Scientist: The target is an inclusion body family protein from Xenorhabdus bovienii.

Target sequence: MKVDAPTFIPGINPYIHMLAQPMYVEKNQGGSDLAIKAKNGDLIRWRGITLSKDSEYSAALLKFRPISLDTNQFFSPPVVNTIHSYVPVLKVDGPIVNPALLDVDLQSTANYHWEIMIKNMPRPGQSATENYTFTVGIYENGLLKGYVYWDPAIILDSTTK

Starting binder: MSRIERLRRENARLIREIRRLIEKQGFSFLLLAEVFREDEREAAREESGFSEEEVEEIMRLEAEEEMLRTLIERLRRQ

A model of the two together, with the target as the first chain:
């Protein structure tokens, strides 16, 4: 599929698959509008995996923004945690005569996740549906082609013990 | 083979299957929402005796496996 829209890319949602552990899913597992259940003290981390034919496209999760009226009452401020790793890249400047002596460079890569903690709950007997927005940049061969955003949900239910 | 190593291999296999299933789409973005509940982490440490780092990695890999299998089922029904 091609992504050639400018700053907003309509129709991208079928290619966005949000997933959570099944026990925390309220609805829309595997879709873009995932709704998960959480409770006080839960730590929630989001990370992306891009799967592209021939590495033509990639995506980066650029922004997390709660939409709800006063989201600070339930969520800690969002944090990005970066985990660096090193990937060997073959040094190939000419014919490879002896494969057992091949040399590699270690190339740094970064993986990251967005993280919040549920720091509060609705009053006893109440439930809240907290929508939030991700902004994702879509890149084609390293060139930013556009942005997409959508609003999945976190359900905080104080109606049961 | 260690439990972590076995989980990593299985998750790599599941990713390869997903890549095969989406080949005609050309692009997919998977967004994994992992919930970490302290009671579950404490229980896992008490049962296994693993370090805090090992418990977190095992829980992450098991969560990932569940999520990837769910996506595979969804993609096969399309």
């Amino acid at each position: 599929m091609k992504v050639d829209a400018p700053t907003f890319i309509p129709g991208i949602n079928p290619y966005i698959h949000m997933l959570a552990q099944p026990m925390y899913v309220e609805k829309n597992q595997g879709g873009s509008d995932l709704a998960i259940k959480a409770k006080n003290g839960d730590l929630i981390r989001w990370r992306g995996i891009t799967l592209s034919k021939d590495s033509e496209y990639s995506a980066a999760l650029l922004k997390f923004r709660p939409i709800s009226l006063d989201t600070n009452q339930f969520f800690s401020p969002p944090v990005v945690n970066t985990i660096h790793s090193y990937v060997p890249v073959l040094k190939v400047d000419g014919p490879i005569v002896n494969p057992a002596l091949l040399d590699v460079d270690l190339q740094s890569t970064a993986n990251y996740h967005w993280e919040i903690m549920i720091k509060n709950m609705p009053r006893p007997g109440q439930s809240a549906t907290e929508n939030y927005t991700f902004t994702v940049g879509i890149y084609e061969n390293g060139l930013l082609k556009g942005y997409v955003y959508w609003d999945p949900a976190i359900i905080l239910d104080s109606t049961t013990k | 083979m260690s439990r972590i190593e076995r989980l990593r291999r299985e998750n790599a296999r599941l990713i390869r299957e997903i890549r095969r299933l989406i080949e005609k789409q050309g692009f997919s973005f998977l967004l994994l929402a992992e919930v970490f509940r302290e009671d579950e982490r404490e229980a896992a440490r008490e049962e296994s005796g693993f370090s805090e780092e090992e418990v977190e990695e095992i829980m992450r890999l098991e969560a990932e496996e569940e999520m990837l299998r769910t996506l595979i089922e969804r993609l096969r029904r399309q």

Colleague: All the structures and binding outcomes here are computed predictions, not measurements.

Scientist: Does M67Q, in the binder's third helix, make the association less stable than with the starting design, our reference?

Colleague: Yes, it is predicted to be far less stable. Methionine lies against the target's L19 and A20. Glutamine keeps those contacts and adds a hydrogen bond to the L19 backbone, but that probably doesn't repay the cost of taking a polar amide out of water. M67 stays.

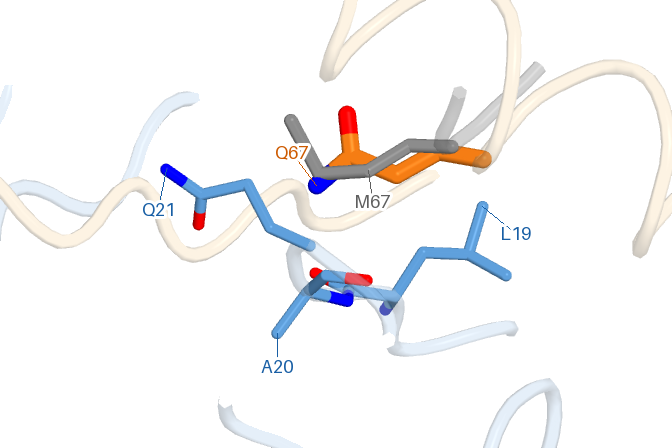
M67Q beside target L19, A20 and Q21, with the old side chain gray, the new one orange and target residues blue. Dashes in these pictures mark polar contacts in a single prediction; a bond that most other predictions lack is treated as absent in the text.

Scientist: Does L32D/F36L/D39E leave binding intact?

Colleague: No, it impairs predicted binding. L32, on the binder's strand, touches target L19, R47 and I49, and aspartate trades that packing for a salt bridge with R47. Leucine at 36 keeps the contact with target R45 and adds L43, while glutamate at 39, in the second helix, only grazes target K39. Lost hydrophobic cover at 32 is a plausible cause, though the edits aren't separated.

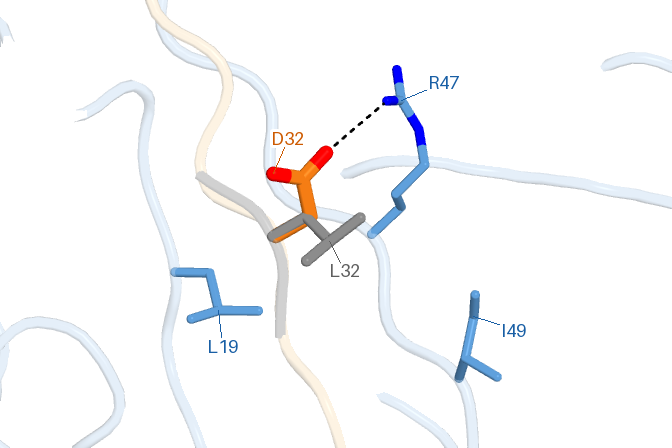
L32D with target L19, R47 and I49.

Scientist: Rate E56R in the third helix: helps, hurts or neutral?

Colleague: It hurts badly in the prediction. The glutamate sits at the edge of contact with target R45, and arginine finds no lasting partner. So small a contact change explains little, but I suspect a positive charge is unwelcome near the target's R45 and R47.

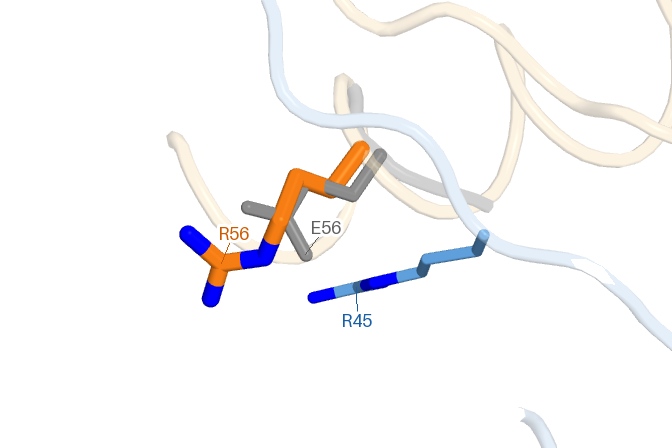
E56R near target R45.

Scientist: Is the binder improved by F27S/V35L/R37I?

Colleague: It appears not; predicted binding worsens sharply and the binder shifts on the target. F27, at the start of the strand, nestles among target I12, T50, Y57 and I138, whereas serine reaches only S52. Leucine at 35 keeps target Y24 but loses D42, and isoleucine at loop position 37 gives up a salt bridge to D42. Losing either the ring or the charge pair could be costly.

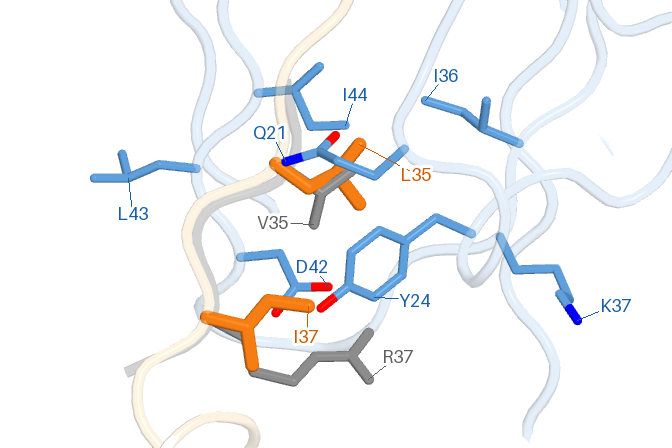
V35L and R37I with target Q21, Y24, D42 and nearby residues.

Scientist: Is Q25L/S28L/T70L something I'd regret ordering, binding-wise?

Colleague: Probably; modelled binding gets much worse. Position 25, in the first helix, still meets target Y15. Leucine at strand position 28 adds contacts with target Y15, H17 and L51, and leucine at 70, in the third helix, moves from target Q29 to P22. The contacts give no clear culprit, but extra hydrophobic surface is evidently no guarantee.

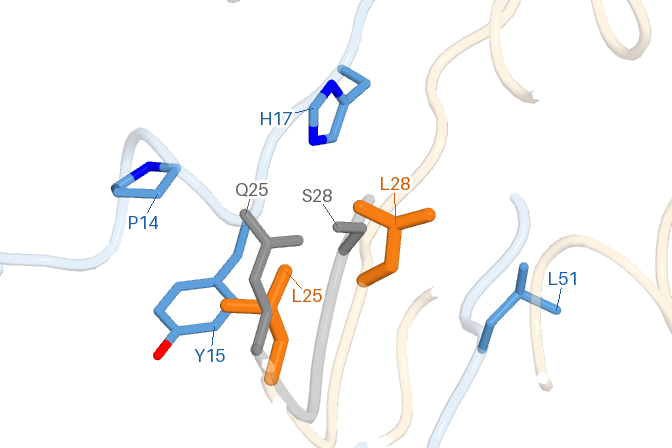
S28L and Q25L with target P14, Y15, H17 and L51.

Scientist: Does A33F, in the middle of the strand, destabilize the complex?

Colleague: Yes, greatly, according to the prediction. Alanine touches target W46 and pairs its backbone with L19. Phenylalanine keeps both and reaches the target's M18, A20, L34, I36 and Y132. I infer that the large nonpolar ring fits awkwardly there, however many neighbours it touches.

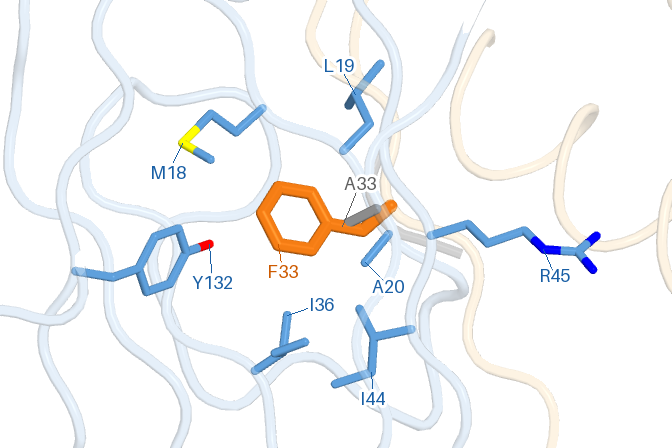
A33F among target M18, L19, A20, I36 and Y132.

Scientist: Does binding survive L30H, also on the strand?

Colleague: It is predicted to suffer heavily. Leucine rests against target H17, I49 and L51. Histidine keeps the backbone pairing with I49 but loses the side-chain contact with it, and its polar ring is probably a poor match for this largely greasy patch.

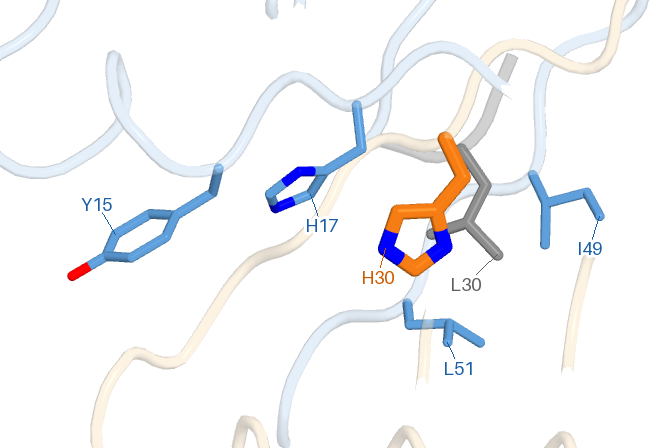
L30H with target Y15, H17, I49 and L51.

Scientist: How would you rate L30Q?

Colleague: It hurts, again by a large predicted margin. Glutamine touches target L19 and L51 but lets go of the H17 and I49 side chains. Both polar replacements preserve the backbone pairing, which suggests that leucine's hydrophobic side chain is what matters.

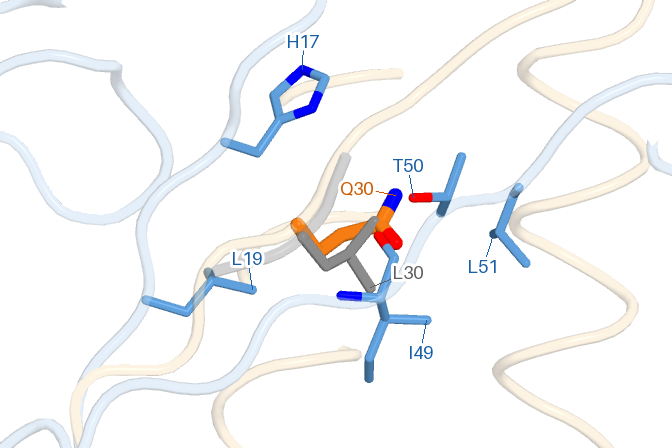
L30Q with target H17, L19, I49, T50 and L51.

Scientist: Is the binder improved by A33L?

Colleague: It appears not; predicted binding worsens, though less than with phenylalanine. Leucine adds target M18, A20, L34 and I36 to alanine's contacts. Meanwhile the binder's L31 and L32 lose side-chain contact with target R47, and L31 also loses F134. Nonpolar bulk here may disturb the neighbouring fit. The starting design remains the reference.

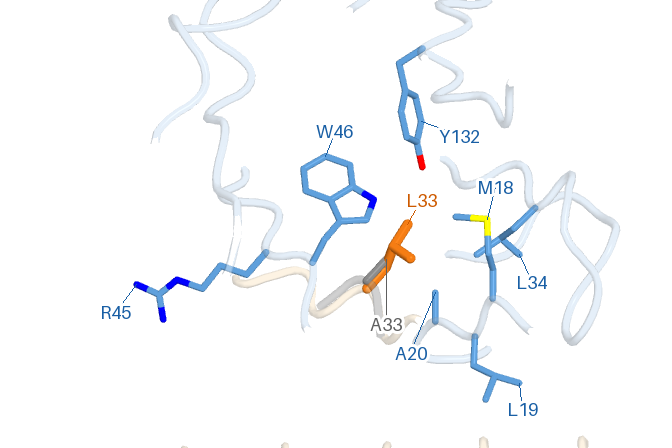
A33L with target M18, A20, L34, W46 and nearby residues.

Scientist: Would I regret ordering L71M, in the third helix?

Colleague: No, it improves predicted binding and becomes the reference. Methionine touches target H17 and L19, just as leucine does. Elsewhere the binder's S28 gains side-chain contact with target L51, while a few contacts around the first helix and the start of the strand fade. None of that really explains the gain; perhaps the flexible, unbranched chain settles more comfortably.

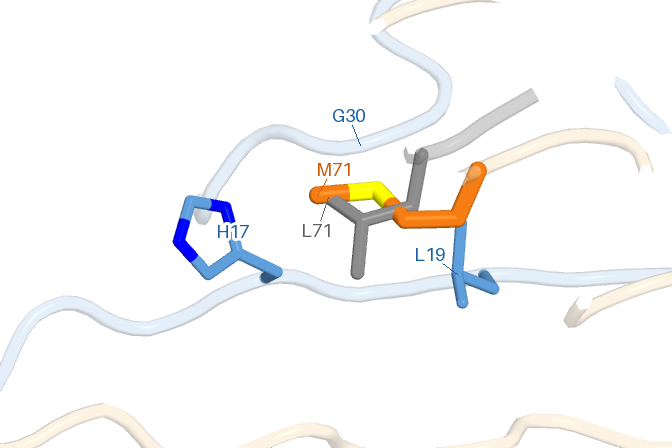
L71M with target H17, L19 and G30.

Scientist: Does S28A/A33H/V35A make the association less stable?

Colleague: No, predicted stability is about the same, so the reference stands. The alanines keep their backbone hydrogen bonds but shed side-chain contacts, with target L51 at position 28 and D42 at 35. Histidine at 33 reaches target L34, I36 and I154 and hydrogen-bonds to W46 and Y132. So size alone may not be the problem at 33: a ring with polar partners might be accommodated, although the other edits could be masking a cost.

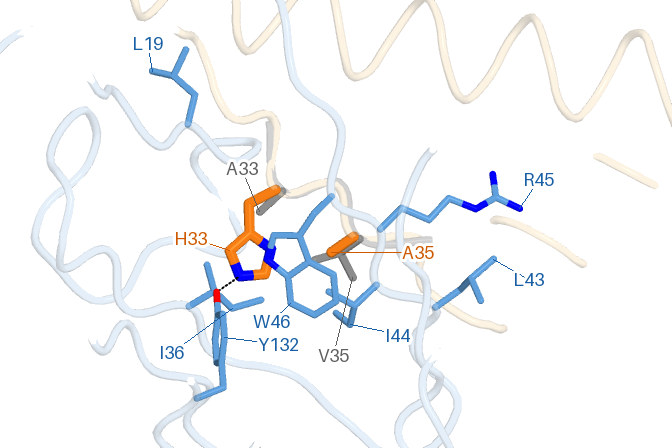
A33H and V35A with target L19, I36, W46, Y132 and nearby residues.

Scientist: Does I15R/E34A/F36E leave binding intact?

Colleague: No, modelled binding is severely impaired. I15, in the first helix, touches target I49, and arginine makes no persistent contact. Positions 34 and 36 keep their backbone pairing, but 34 loses its acid and 36 swaps a ring lying along target R45 for a salt bridge to it. As in the L32D step, a new charge pair comes with lost hydrophobic packing, though no single edit can be blamed.

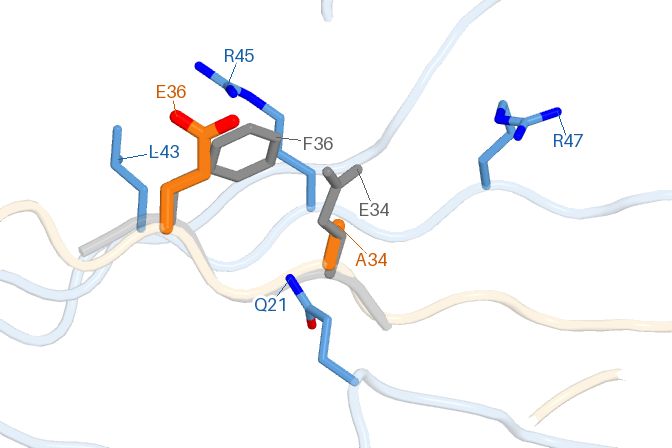
F36E and E34A with target Q21, L43, R45 and R47.

Scientist: Q25Y: helps, hurts or neutral?

Colleague: It hurts predicted binding. Tyrosine touches target Y15, as glutamine does, and gains no new partner. Nearby, the binder's I18 picks up target L51 and F27 picks up Y15, while S28 loses its side-chain contact with L51. These small rearrangements leave the cause unclear.

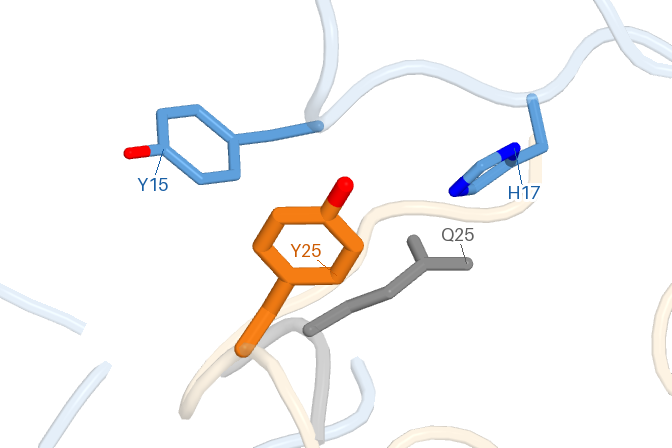
Q25Y beside target Y15 and H17.

Scientist: Is the binder improved by A12K/F29L/R60F?

Colleague: It appears not; predicted binding worsens. On the strand, F29 reaches target G48, I49, A59 and L61, while leucine meets only G48 and V136 and may underfill the space. Lysine at 12, in the first helix, loses alanine's contact with target P88. Phenylalanine at 60, in the third, removes a positive charge near target R47 but makes no stable contact. Their separate effects are unknown.

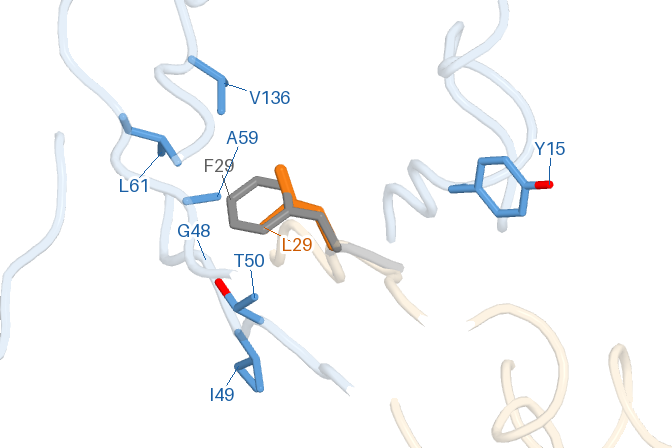
F29L with target G48, I49, A59, L61, V136 and nearby residues.

Scientist: Is Q25I/L31W/L32W an order I'd regret?

Colleague: Probably; binding is expected to be far worse. L31 sits among target M18, W46, R47, L61, F134 and W150. Tryptophan there loses W46 and F134 and reaches G48 and V136 instead. Tryptophan at 32 gives up target L19 and also meets G48, while isoleucine at 25 still touches Y15. The adjacent large rings may overfill a site that suits leucines, but neither is tested alone.

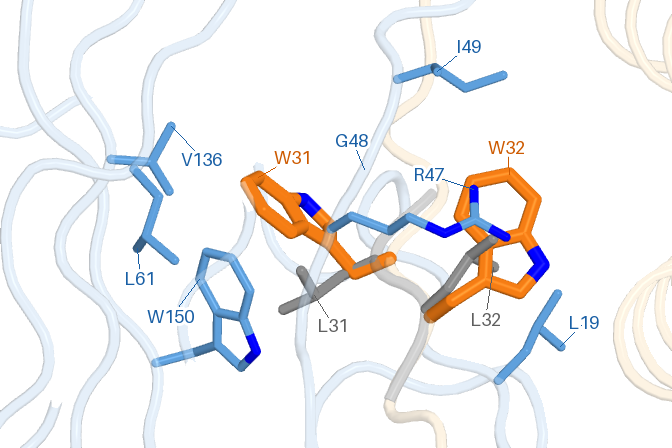
L31W and L32W with target L19, R47, G48, I49, L61, V136 and W150.

Scientist: Does S28A/E34D/T70V make the association less stable?

Colleague: No, it is predicted to become more stable, and this is the new reference. Alanine at 28 keeps the backbone pairing with target L51 without serine's side-chain contact. Aspartate at 34 forms a salt bridge with target R47 that glutamate lacks in the previous reference, and valine at 70 keeps threonine's contact with target Q29. The binder's G26 also regains a backbone hydrogen bond to target K53. The salt bridge costs no hydrophobic side chain, which may help, but the credit belongs to the set.

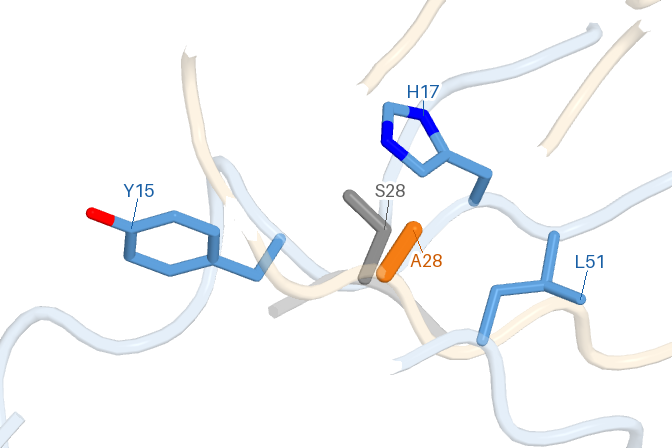
S28A with target Y15, H17 and L51.

Scientist: Does I22V/G26F/E66H leave binding intact?

Colleague: No, it weakens predicted binding. The shorter valine at 22, in the first helix, only brushes target L51, which isoleucine contacts fully. Phenylalanine at loop position 26 gains target I9, Y15 and Y57 but loses the backbone bond to K53, and the turn may need glycine's flexibility. Histidine at 66, in the third helix, still touches target P22. Any of these edits could contribute, and none is kept.

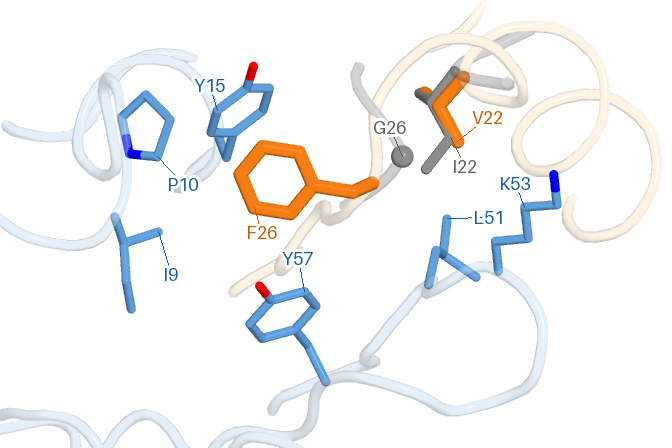
G26F and I22V with target I9, Y15, L51, K53 and Y57.

Scientist: Which design comes out best overall?

Colleague: The one carrying S28A/E34D/T70V/L71M. It is predicted to bind better than the starting design, with a confidently modelled interface.

Final binder: MSRIERLRRENARLIREIRRLIEKQGFAFLLLADVFREDEREAAREESGFSEEEVEEIMRLEAEEEMLRVMIERLRRQ

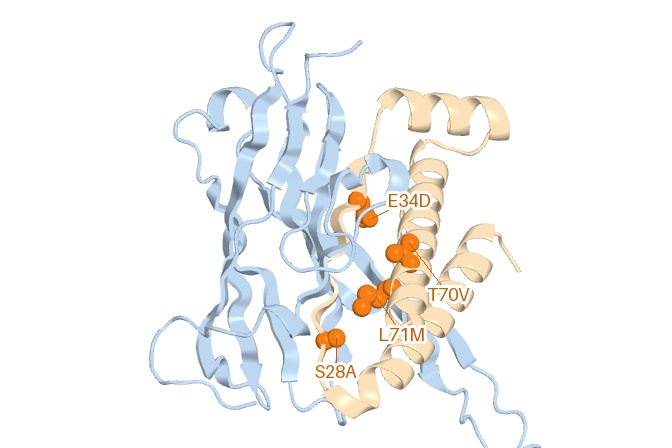
The final complex, with the target pale blue, the binder pale orange and side chains that differ from the start as orange spheres.

Scientist: So what does this target want from a binder?

Colleague: The predictions favor a strand, binder positions 27 to 36, that pairs its backbone with target Y15 to L19 on one side and L43 to L51 on the other. It should carry well-fitted hydrophobic side chains: aromatics at 27, 29 and 36, and leucines at 30, 31 and 32. The evidence is most direct at 30, since the others change only in groups. Alanine suits 28 and 33, and glycine seems to suit the turn at 26.

Around that core, they favor methionines at 67 and 71 over target L19, and acids at 34 and 56 facing target R47 and R45. They disfavor polar replacements at 30 and 67, a positive charge at 56, tyrosine at 25 and nonpolar bulk at 33. Be wary, too, of trading hydrophobic packing for a salt bridge, or of enlarging a side chain just to touch more of the target.